The target is a biotin attachment protein from Thermoprotei: MIREIVVPKDLWPRRGDWRGKIINIYVSEGDKVSSGDQLFEIEIEKAVLVIESEHNGVIKKILVKPGDDVRPGDPVMIIETSDD

The starting nanobody, numbered sequentially along its chain: EVQLVESGGGVVQPGGSLRLSCAASGSIRSIPSMAWYRQAPGKQRELVALITRKGKDYSADSVKGRFTISRVNAKDTVYLQMNSLRPEDTALYYCYMRSFDGDGWREYWGQGTLVTVSS

Computed backbone of the complex, before any changes:
């Protein structure tokens, strides 16, 4: 199943039209990943968060690069999952 | 209430082309992605193509090289150009948009437009 991996919306510390920044991307297109593997790192205000895979699968597309401004719900990656 | 309206579906012979379009009936604030999904009888809905507000795009392997997604941000409009159509492309095609308005996350689905590829 093909899924979007997005910037989490429920981690924002307050309401408003705010932005985060992509700090690191730990995977490449074509990489096989497992649930719990680190995918990317974002900075929200002064907090740095690592986003992990919720699924086993293969990274099909990376839609951002380090330094990009991002908002909640922005697609970061496309994954083809093997555990559904 | 904002609604997504698809158009451009129809019946076409194998090898033919169709262009799907989708527009919002009102203004949707800050749309990070626009996409097309499809669902064939007896199958799960699958992502066909996606395009970000910055123009980065993805297409499923099954349609890569045949389908092209595009968007016009000023009109909240997304298109799917479908070339070299095959019988296995027969499905109900859904427009999908997502927004974040500062108060919450919202998803918008169209009602679907039917594409039938048959000889």
């Amino acid at each position: 199943m093909i899924r979007e991996i997005v910037v989490p919306k429920d981690l924002w510390p307050r309401r408003g039209d705010w932005r985060g920044k992509i700090i690191n991307i730990y995977v490449s297109e074509g990489d096989k990943v497992s649930s719990g593997d680190q995918l990317f790192e974002i900075e929200i205000e002064k907090a740095v968060l690592v986003i992990e895979s919720e699924h086993n699968g293969v990274i099909k597309k990376i839609l951002v690069k380090p330094g990009d401004d991002v908002r909640p719900g922005d697609p970061v990656m496309i994954i083809e999952t093997s555990d559904d | 209430e904002v609604q997504l309206v698809e158009s451009g579906g129809g019946v076409v012979q194998p090898g033919g082309s169709l262009r799907l379009s989708c527009a919002a009936s009102g203004s949707i604030r800050s749309i990070p992605s626009m996409a097309w999904y499809r669902q064939a009888p007896g199958k799960q809905r699958e992502l066909v193509a996606l395009i970000t507000r910055k123009g980065k795009d993805y297409s499923a392997d099954s349609v890569k090289g045949r389908f092209t997604i595009s968007r016009v941000n000023a009109k909240d409009t997304v298109y799917l150009q479908m070339n070299s159509l095959r019988p296995e492309d027969t499905a109900l095609y859904y427009c999908y948009m997502r927004s974040f308005d500062g108060d919450g996350w919202r998803e918008y689905w169209g009602q679907g437009t039917l594409v039938t590829v048959s000889s």

All structures here were computed rather than measured, and the binding outcomes are predictions drawn from those modeled complexes.

Round 1 made two binder mutations, D57→T in CDR2 and F100→L in CDR3. D57 had only grazed target K61 and L63, while F100 lay against target W12 and P72. The variant looked like a better predicted binder than the starting design and became the baseline. T57 stayed peripheral, L100 settled against target R71 and P72, and binder K54 gained a hydrogen bond to the target's D69 backbone. The smaller leucine may have fitted this loop better, but neither mutation was isolated.

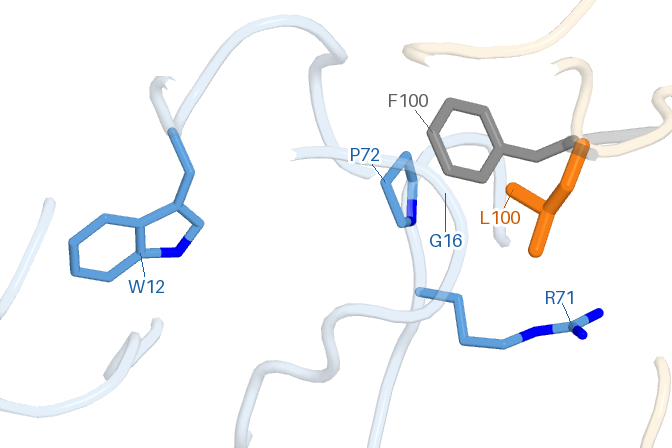
F100→L beside target W12, G16, R71 and P72, with the old side chain gray, the new one orange and target residues blue. In every panel, a dashed line is a polar contact in that particular model; the text goes by what most predictions agree on, which may be fewer bonds.

Round 2 tried I31→P in CDR1 and D103→G in CDR3. The I31 backbone had hydrogen-bonded to target R71, and D103 had brushed target G16. Introduced into this binder, the pair was a predicted setback and was dropped. Neither new residue held a contact, and binder L100 lost target R71. Proline lacks a backbone NH and restricts loop shape, which could explain the lost bond, though the glycine may also have mattered.

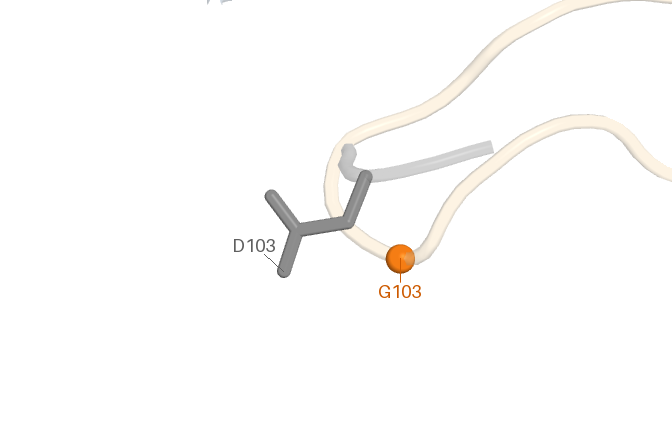
D103→G, with the old binder laid onto the new pose and no target residue close enough to draw.

Round 3 combined Y58→Q in CDR2 with L100→F. Y58 had rested on target I2, K61 and I78, and L100 on target R71 and P72. For predicted binding, this was severely detrimental, and the baseline stood. The variant could not be placed reliably on the target. Since the starting design had accommodated F100, suspicion fell on replacing a broad aromatic ring with a polar amide.

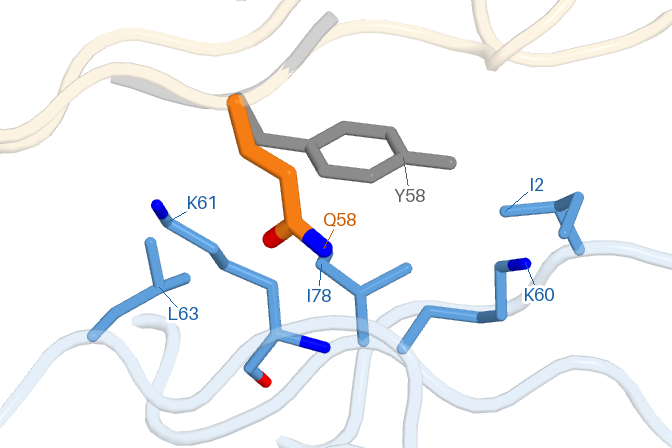
Y58→Q, overlaid on the earlier pose, with target I2, K60, K61, L63 and I78.

Round 4 tested K54→L alone, replacing the CDR2 lysine that hydrogen-bonded to the target's D69 backbone. Compared with the baseline, it was predicted to preserve affinity, and it was not kept. L54 only skimmed target D69, while binder R98 gained a hydrogen bond to the target's G73 backbone. The lysine's bond was apparently dispensable or compensated.

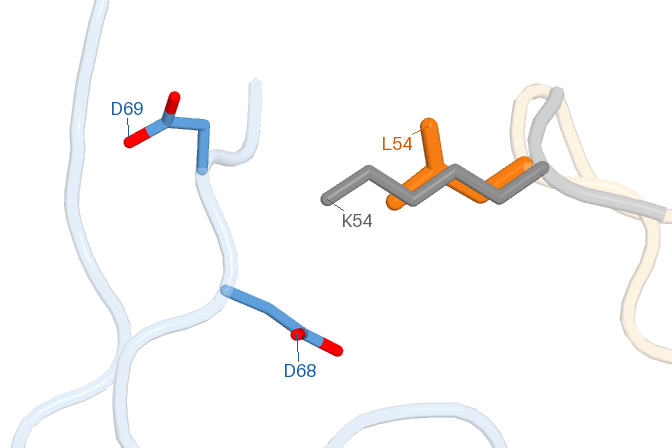
K54→L near target D68 and D69.

Round 5 paired S33→T in CDR1 with D103→S. S33 had sat against target P75, and D103 at the fringe near target G16. The pair left predicted binding about as it was, so the baseline stayed. T33 kept the proline contact and S103 brushed target W12, suggesting that both sites tolerated a small polar substitute.

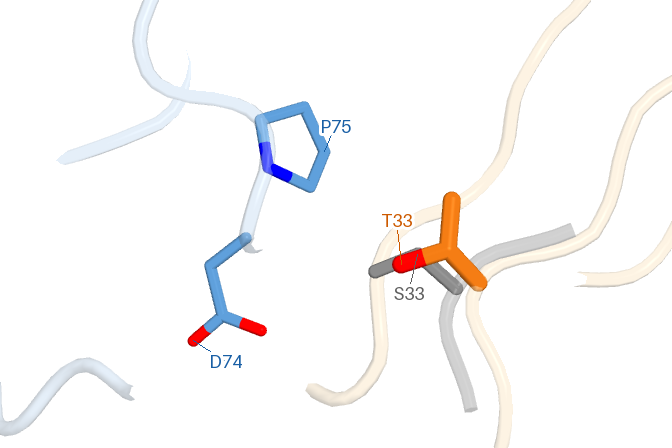
S33→T next to target D74 and P75.

Round 6 changed CDR2 with T52→V and Y58→V. T52 had touched target L63, and Y58 had covered target I2, K61 and I78. The mutant's predicted binding was greatly diminished, and it was discarded. No dependable binding orientation emerged. Valine is hydrophobic but probably too short to span the tyrosine's patch, although T52→V could have shared the blame.

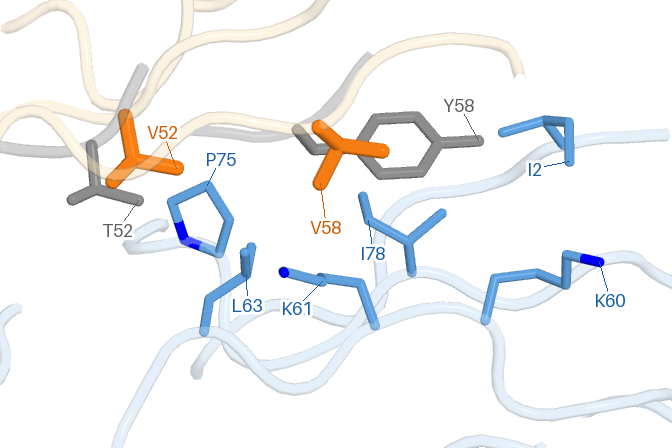
Y58→V and T52→V with target I2, K60, K61, L63, P75 and I78.

Round 7 brought L100→F together with G104→A, both in CDR3. L100 had leaned on target R71 and P72, and G104 had barely reached target G16. This variant looked like a worse binder than the baseline in the prediction and was set aside. F100 kept target P72 but traded R71 for G16 and D17, while A104 made no lasting contact. The result agreed with round 1 in favoring leucine, but losing glycine's flexibility was another possible cause.

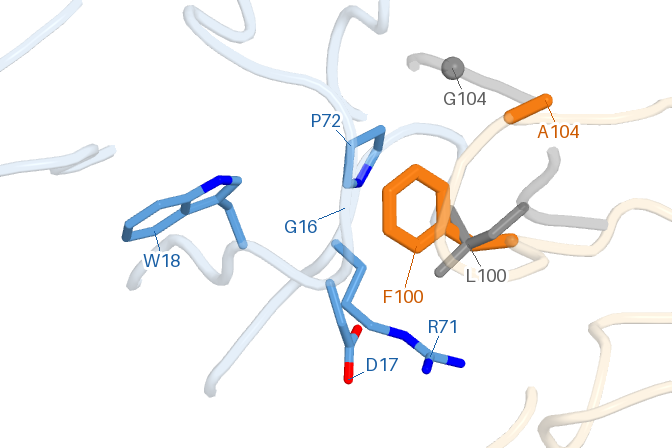
L100→F and G104→A with target G16, D17, W18, R71 and P72.

Round 8 tested P32→L, at a CDR1 position with no stable target contact. Introduced alone, it was a predicted improvement and became the baseline. L32 nestled against target G73, although binder Y37 lost its hydrogen bond to target E4 and binder L100 slipped off target P72. Glycine leaves its backbone exposed, so leucine probably covered surface that proline could not reach. Removing proline may also have relaxed the loop.

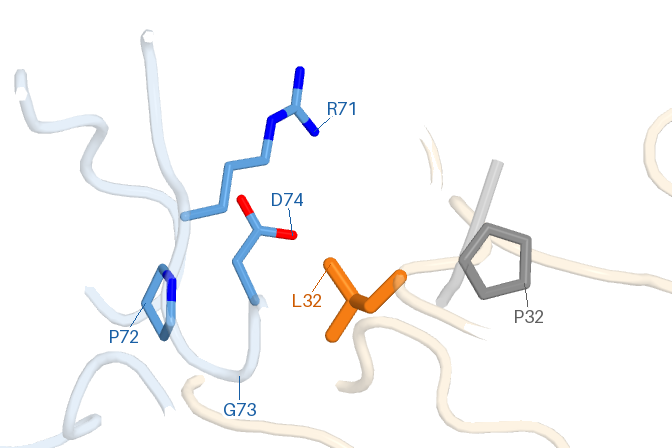
P32→L beside target R71, P72, G73 and D74.

Round 9 combined T52→S with K54→L. T52 by then touched target L63 and P75, and K54 still bonded to the target's D69 backbone. For predicted binding, the combination was beneficial, and both mutations were carried forward. S52 retained only target P75, L54 lay against target D68, and binder K56 no longer sat close to the like-charged target K61. Because K54→L had been neutral in an earlier background, the smaller serine may have helped CDR2 settle, but it was never tested alone.

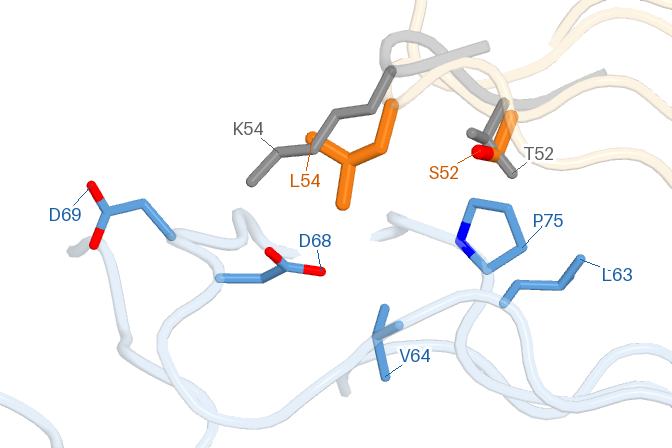
K54→L and T52→S with target L63, V64, D68, D69 and P75.

Round 10 made the single mutation Y58→R, removing the ring that covered target I2, K61 and I78. Compared with the baseline, it was predicted to reduce affinity sharply and was rejected. The modeling found no convincing placement. Arginine likely matched the isoleucines poorly, and it would have brought positive charge toward target K61.

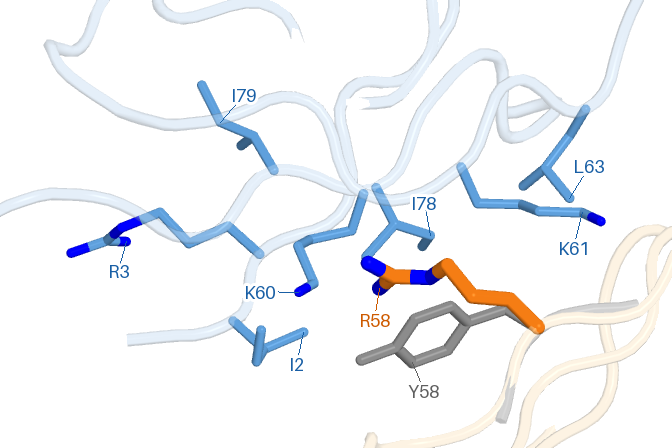
Y58→R, overlaid on the earlier pose, with target I2, R3, K60, K61, L63, I78 and I79.

Round 11 altered CDR3 with G102→P and W105→I. G102 had no persistent contact, whereas W105 spread across target V6, K9, P72 and G73. The predicted effect was to leave binding roughly unchanged, and neither was kept. P102 stayed clear of the target, and I105 touched only target K9. The contacts did not explain why losing so much tryptophan surface cost so little.

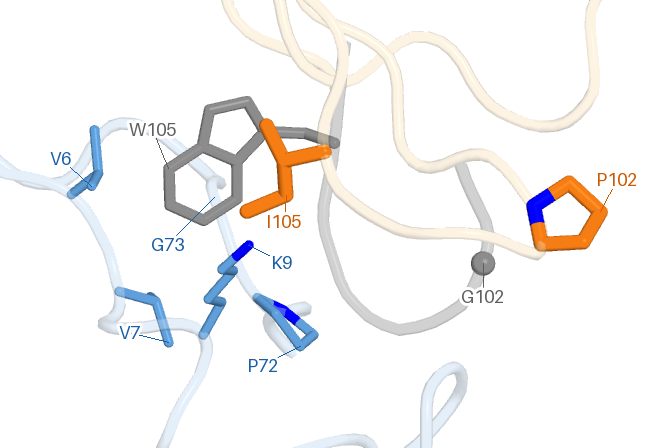
W105→I and G102→P with target V6, V7, K9, P72 and G73.

Round 12 paired L32→F with Y96→R in CDR3. L32 had covered target G73, and Y96 had only grazed target E4. The mutant showed diminished predicted binding and was dropped. F32 reached target G73 and D74, and R96 formed a salt bridge with target E4, but binder S30 lost its hydrogen bond to target R71 and binder R98 lost its packing against target G73. Either newcomer may have displaced its neighbors, offsetting the new contacts.

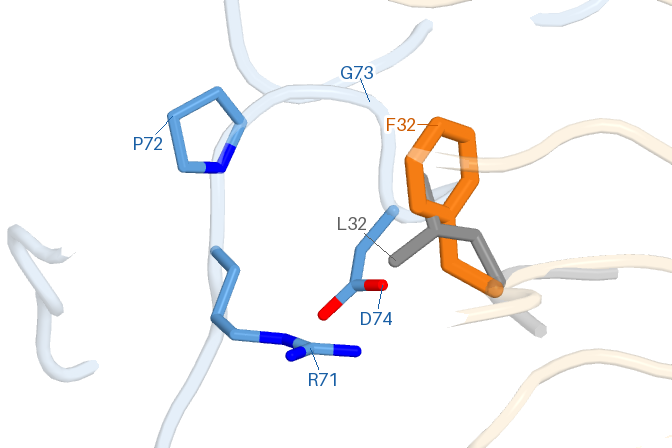
L32→F beside target R71, P72, G73 and D74.

Round 13 tried L54→A and Y96→W. L54 had rested against target D68, with Y96 at the edge of target E4. The variant looked like a weaker predicted binder, so the baseline held. A54 made no regular contact, W96 remained marginal, and binder S52 lost target P75. Alanine was perhaps too short to support this part of CDR2, though the bulkier tryptophan could not be cleared.

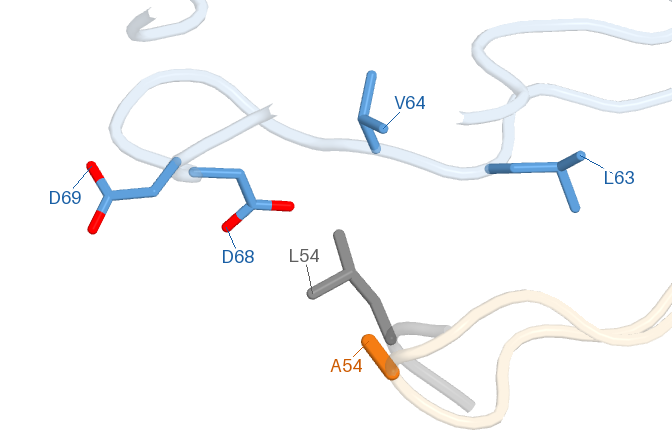
L54→A with target L63, V64, D68 and D69.

Round 14 combined R53→E in CDR2 with Y58→V. R53 had formed a salt bridge with target D74, hydrogen-bonded to the target's D69 backbone and lain against target R71 despite their like charges. Y58 had occupied its usual patch on target I2, K61 and I78. Together the mutations were a major predicted setback and were discarded. No trustworthy complex resulted. Glutamate could have repelled target D74, but losing the tyrosine might have been enough by itself.

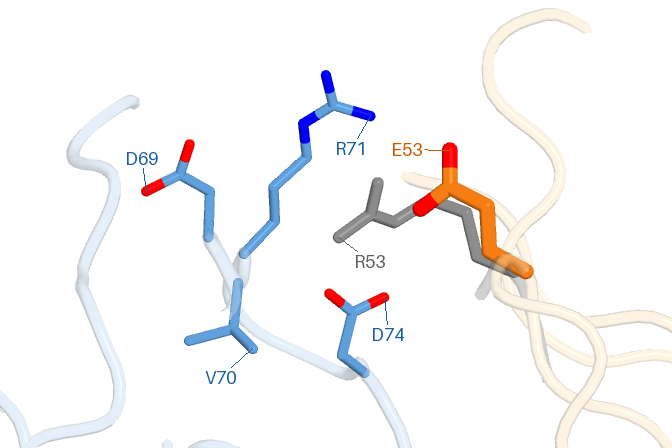
R53→E, overlaid on the earlier pose, with target D69, V70, R71 and D74.

Round 15 tested Y58→E alone, again replacing the ring against target I2, K61 and I78. For predicted binding, this was strongly detrimental, and Y58 stayed. E58 touched target L63 instead and formed no salt bridge with target K61, while binder S30 and L100 both lost target R71. Taken with the arginine result, this suggested that the site needed broad nonpolar coverage, which neither charge supplied.

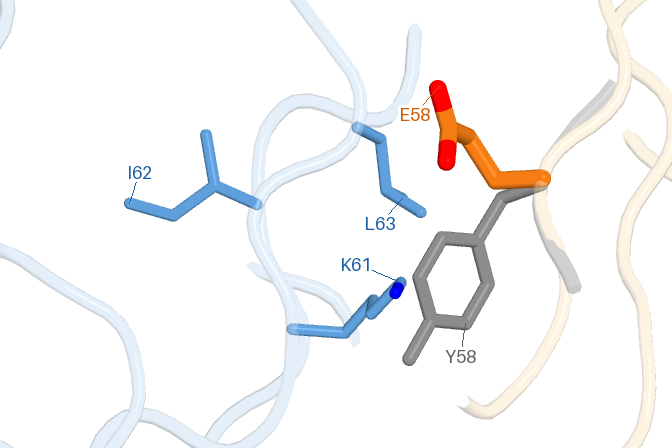
Y58→E, with the old binder laid onto the new pose, near target K61, I62 and L63.

Round 16 made two conservative mutations, R53→K and Y96→F. R53 had linked target D69, R71 and D74, while Y96 had lightly touched target E4. Compared with the baseline, the pair was predicted to reduce affinity and was not adopted. K53 kept the salt bridge to target D74 but lost D69 and R71, and F96 stayed marginal. Arginine's flat guanidinium group may have offered more than charge, although every replacement of Y96 had also come in a losing pair.

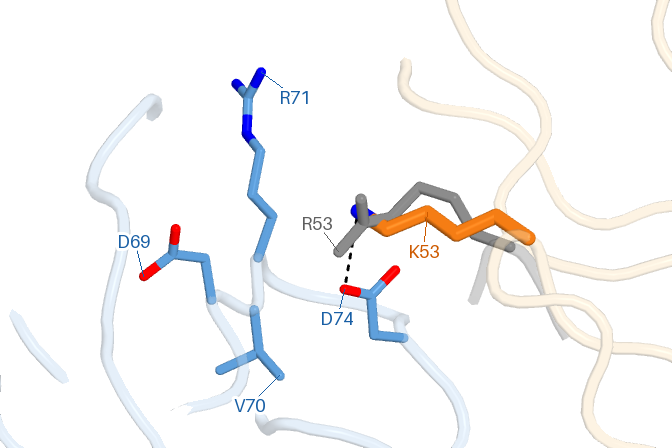
R53→K with target D69, V70, R71 and D74.

Round 17 tested L50→N, at a CDR2 leucine that sat against target E4 and P75. Its predicted effect was to weaken binding drastically, and it was rejected. The variant had no well-defined docking position. Asparagine is close to leucine in size, so the likely problem was burying a polar amide where nonpolar packing was needed.

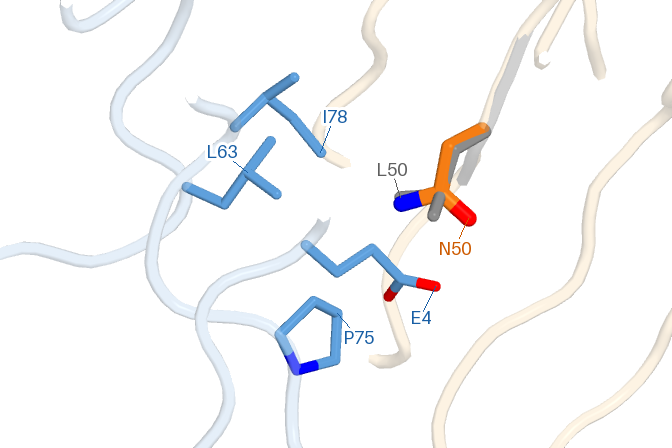
L50→N, overlaid on the earlier pose, with target E4, L63, P75 and I78.

The best design was the round 9 baseline, carrying P32→L, T52→S, K54→L, D57→T and F100→L. Its modeled interface was confident, and it was predicted to bind far better than the start.

Final sequence: EVQLVESGGGVVQPGGSLRLSCAASGSIRSILSMAWYRQAPGKQRELVALISRLGKTYSADSVKGRFTISRVNAKDTVYLQMNSLRPEDTALYYCYMRSLDGDGWREYWGQGTLVTVSS

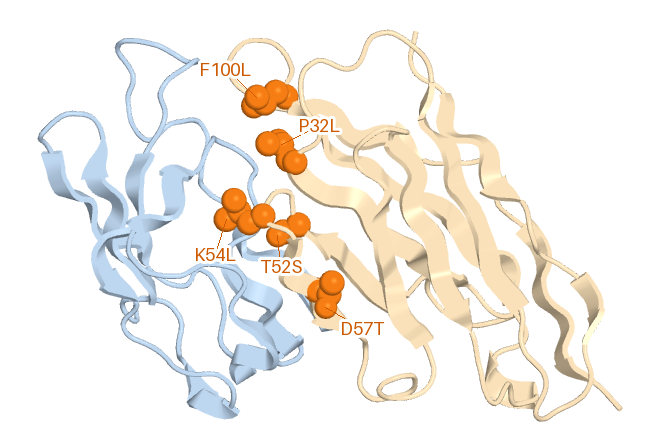
The whole final complex, with the target pale blue, the binder pale orange and side chains that differ from the start as orange spheres.

For this target, the predictions most clearly favored an aromatic Y58 over target I2, K61 and I78, a nonpolar L50 against target E4 and P75, and L32 covering target G73. With less certainty, because the mutations came in pairs, they favored R53 reaching target D69, R71 and D74, a small S52 alongside L54, and leucine over phenylalanine at binder position 100. The salt bridges from binder R98 to target E4 and binder D61 to target K60 were present in the final model but never tested, while binder W105 seemed replaceable. The changes to avoid were charged, polar or short replacements for Y58 and a polar one for L50, with caution also due around proline at binder position 31 and substitutions of binder Y96.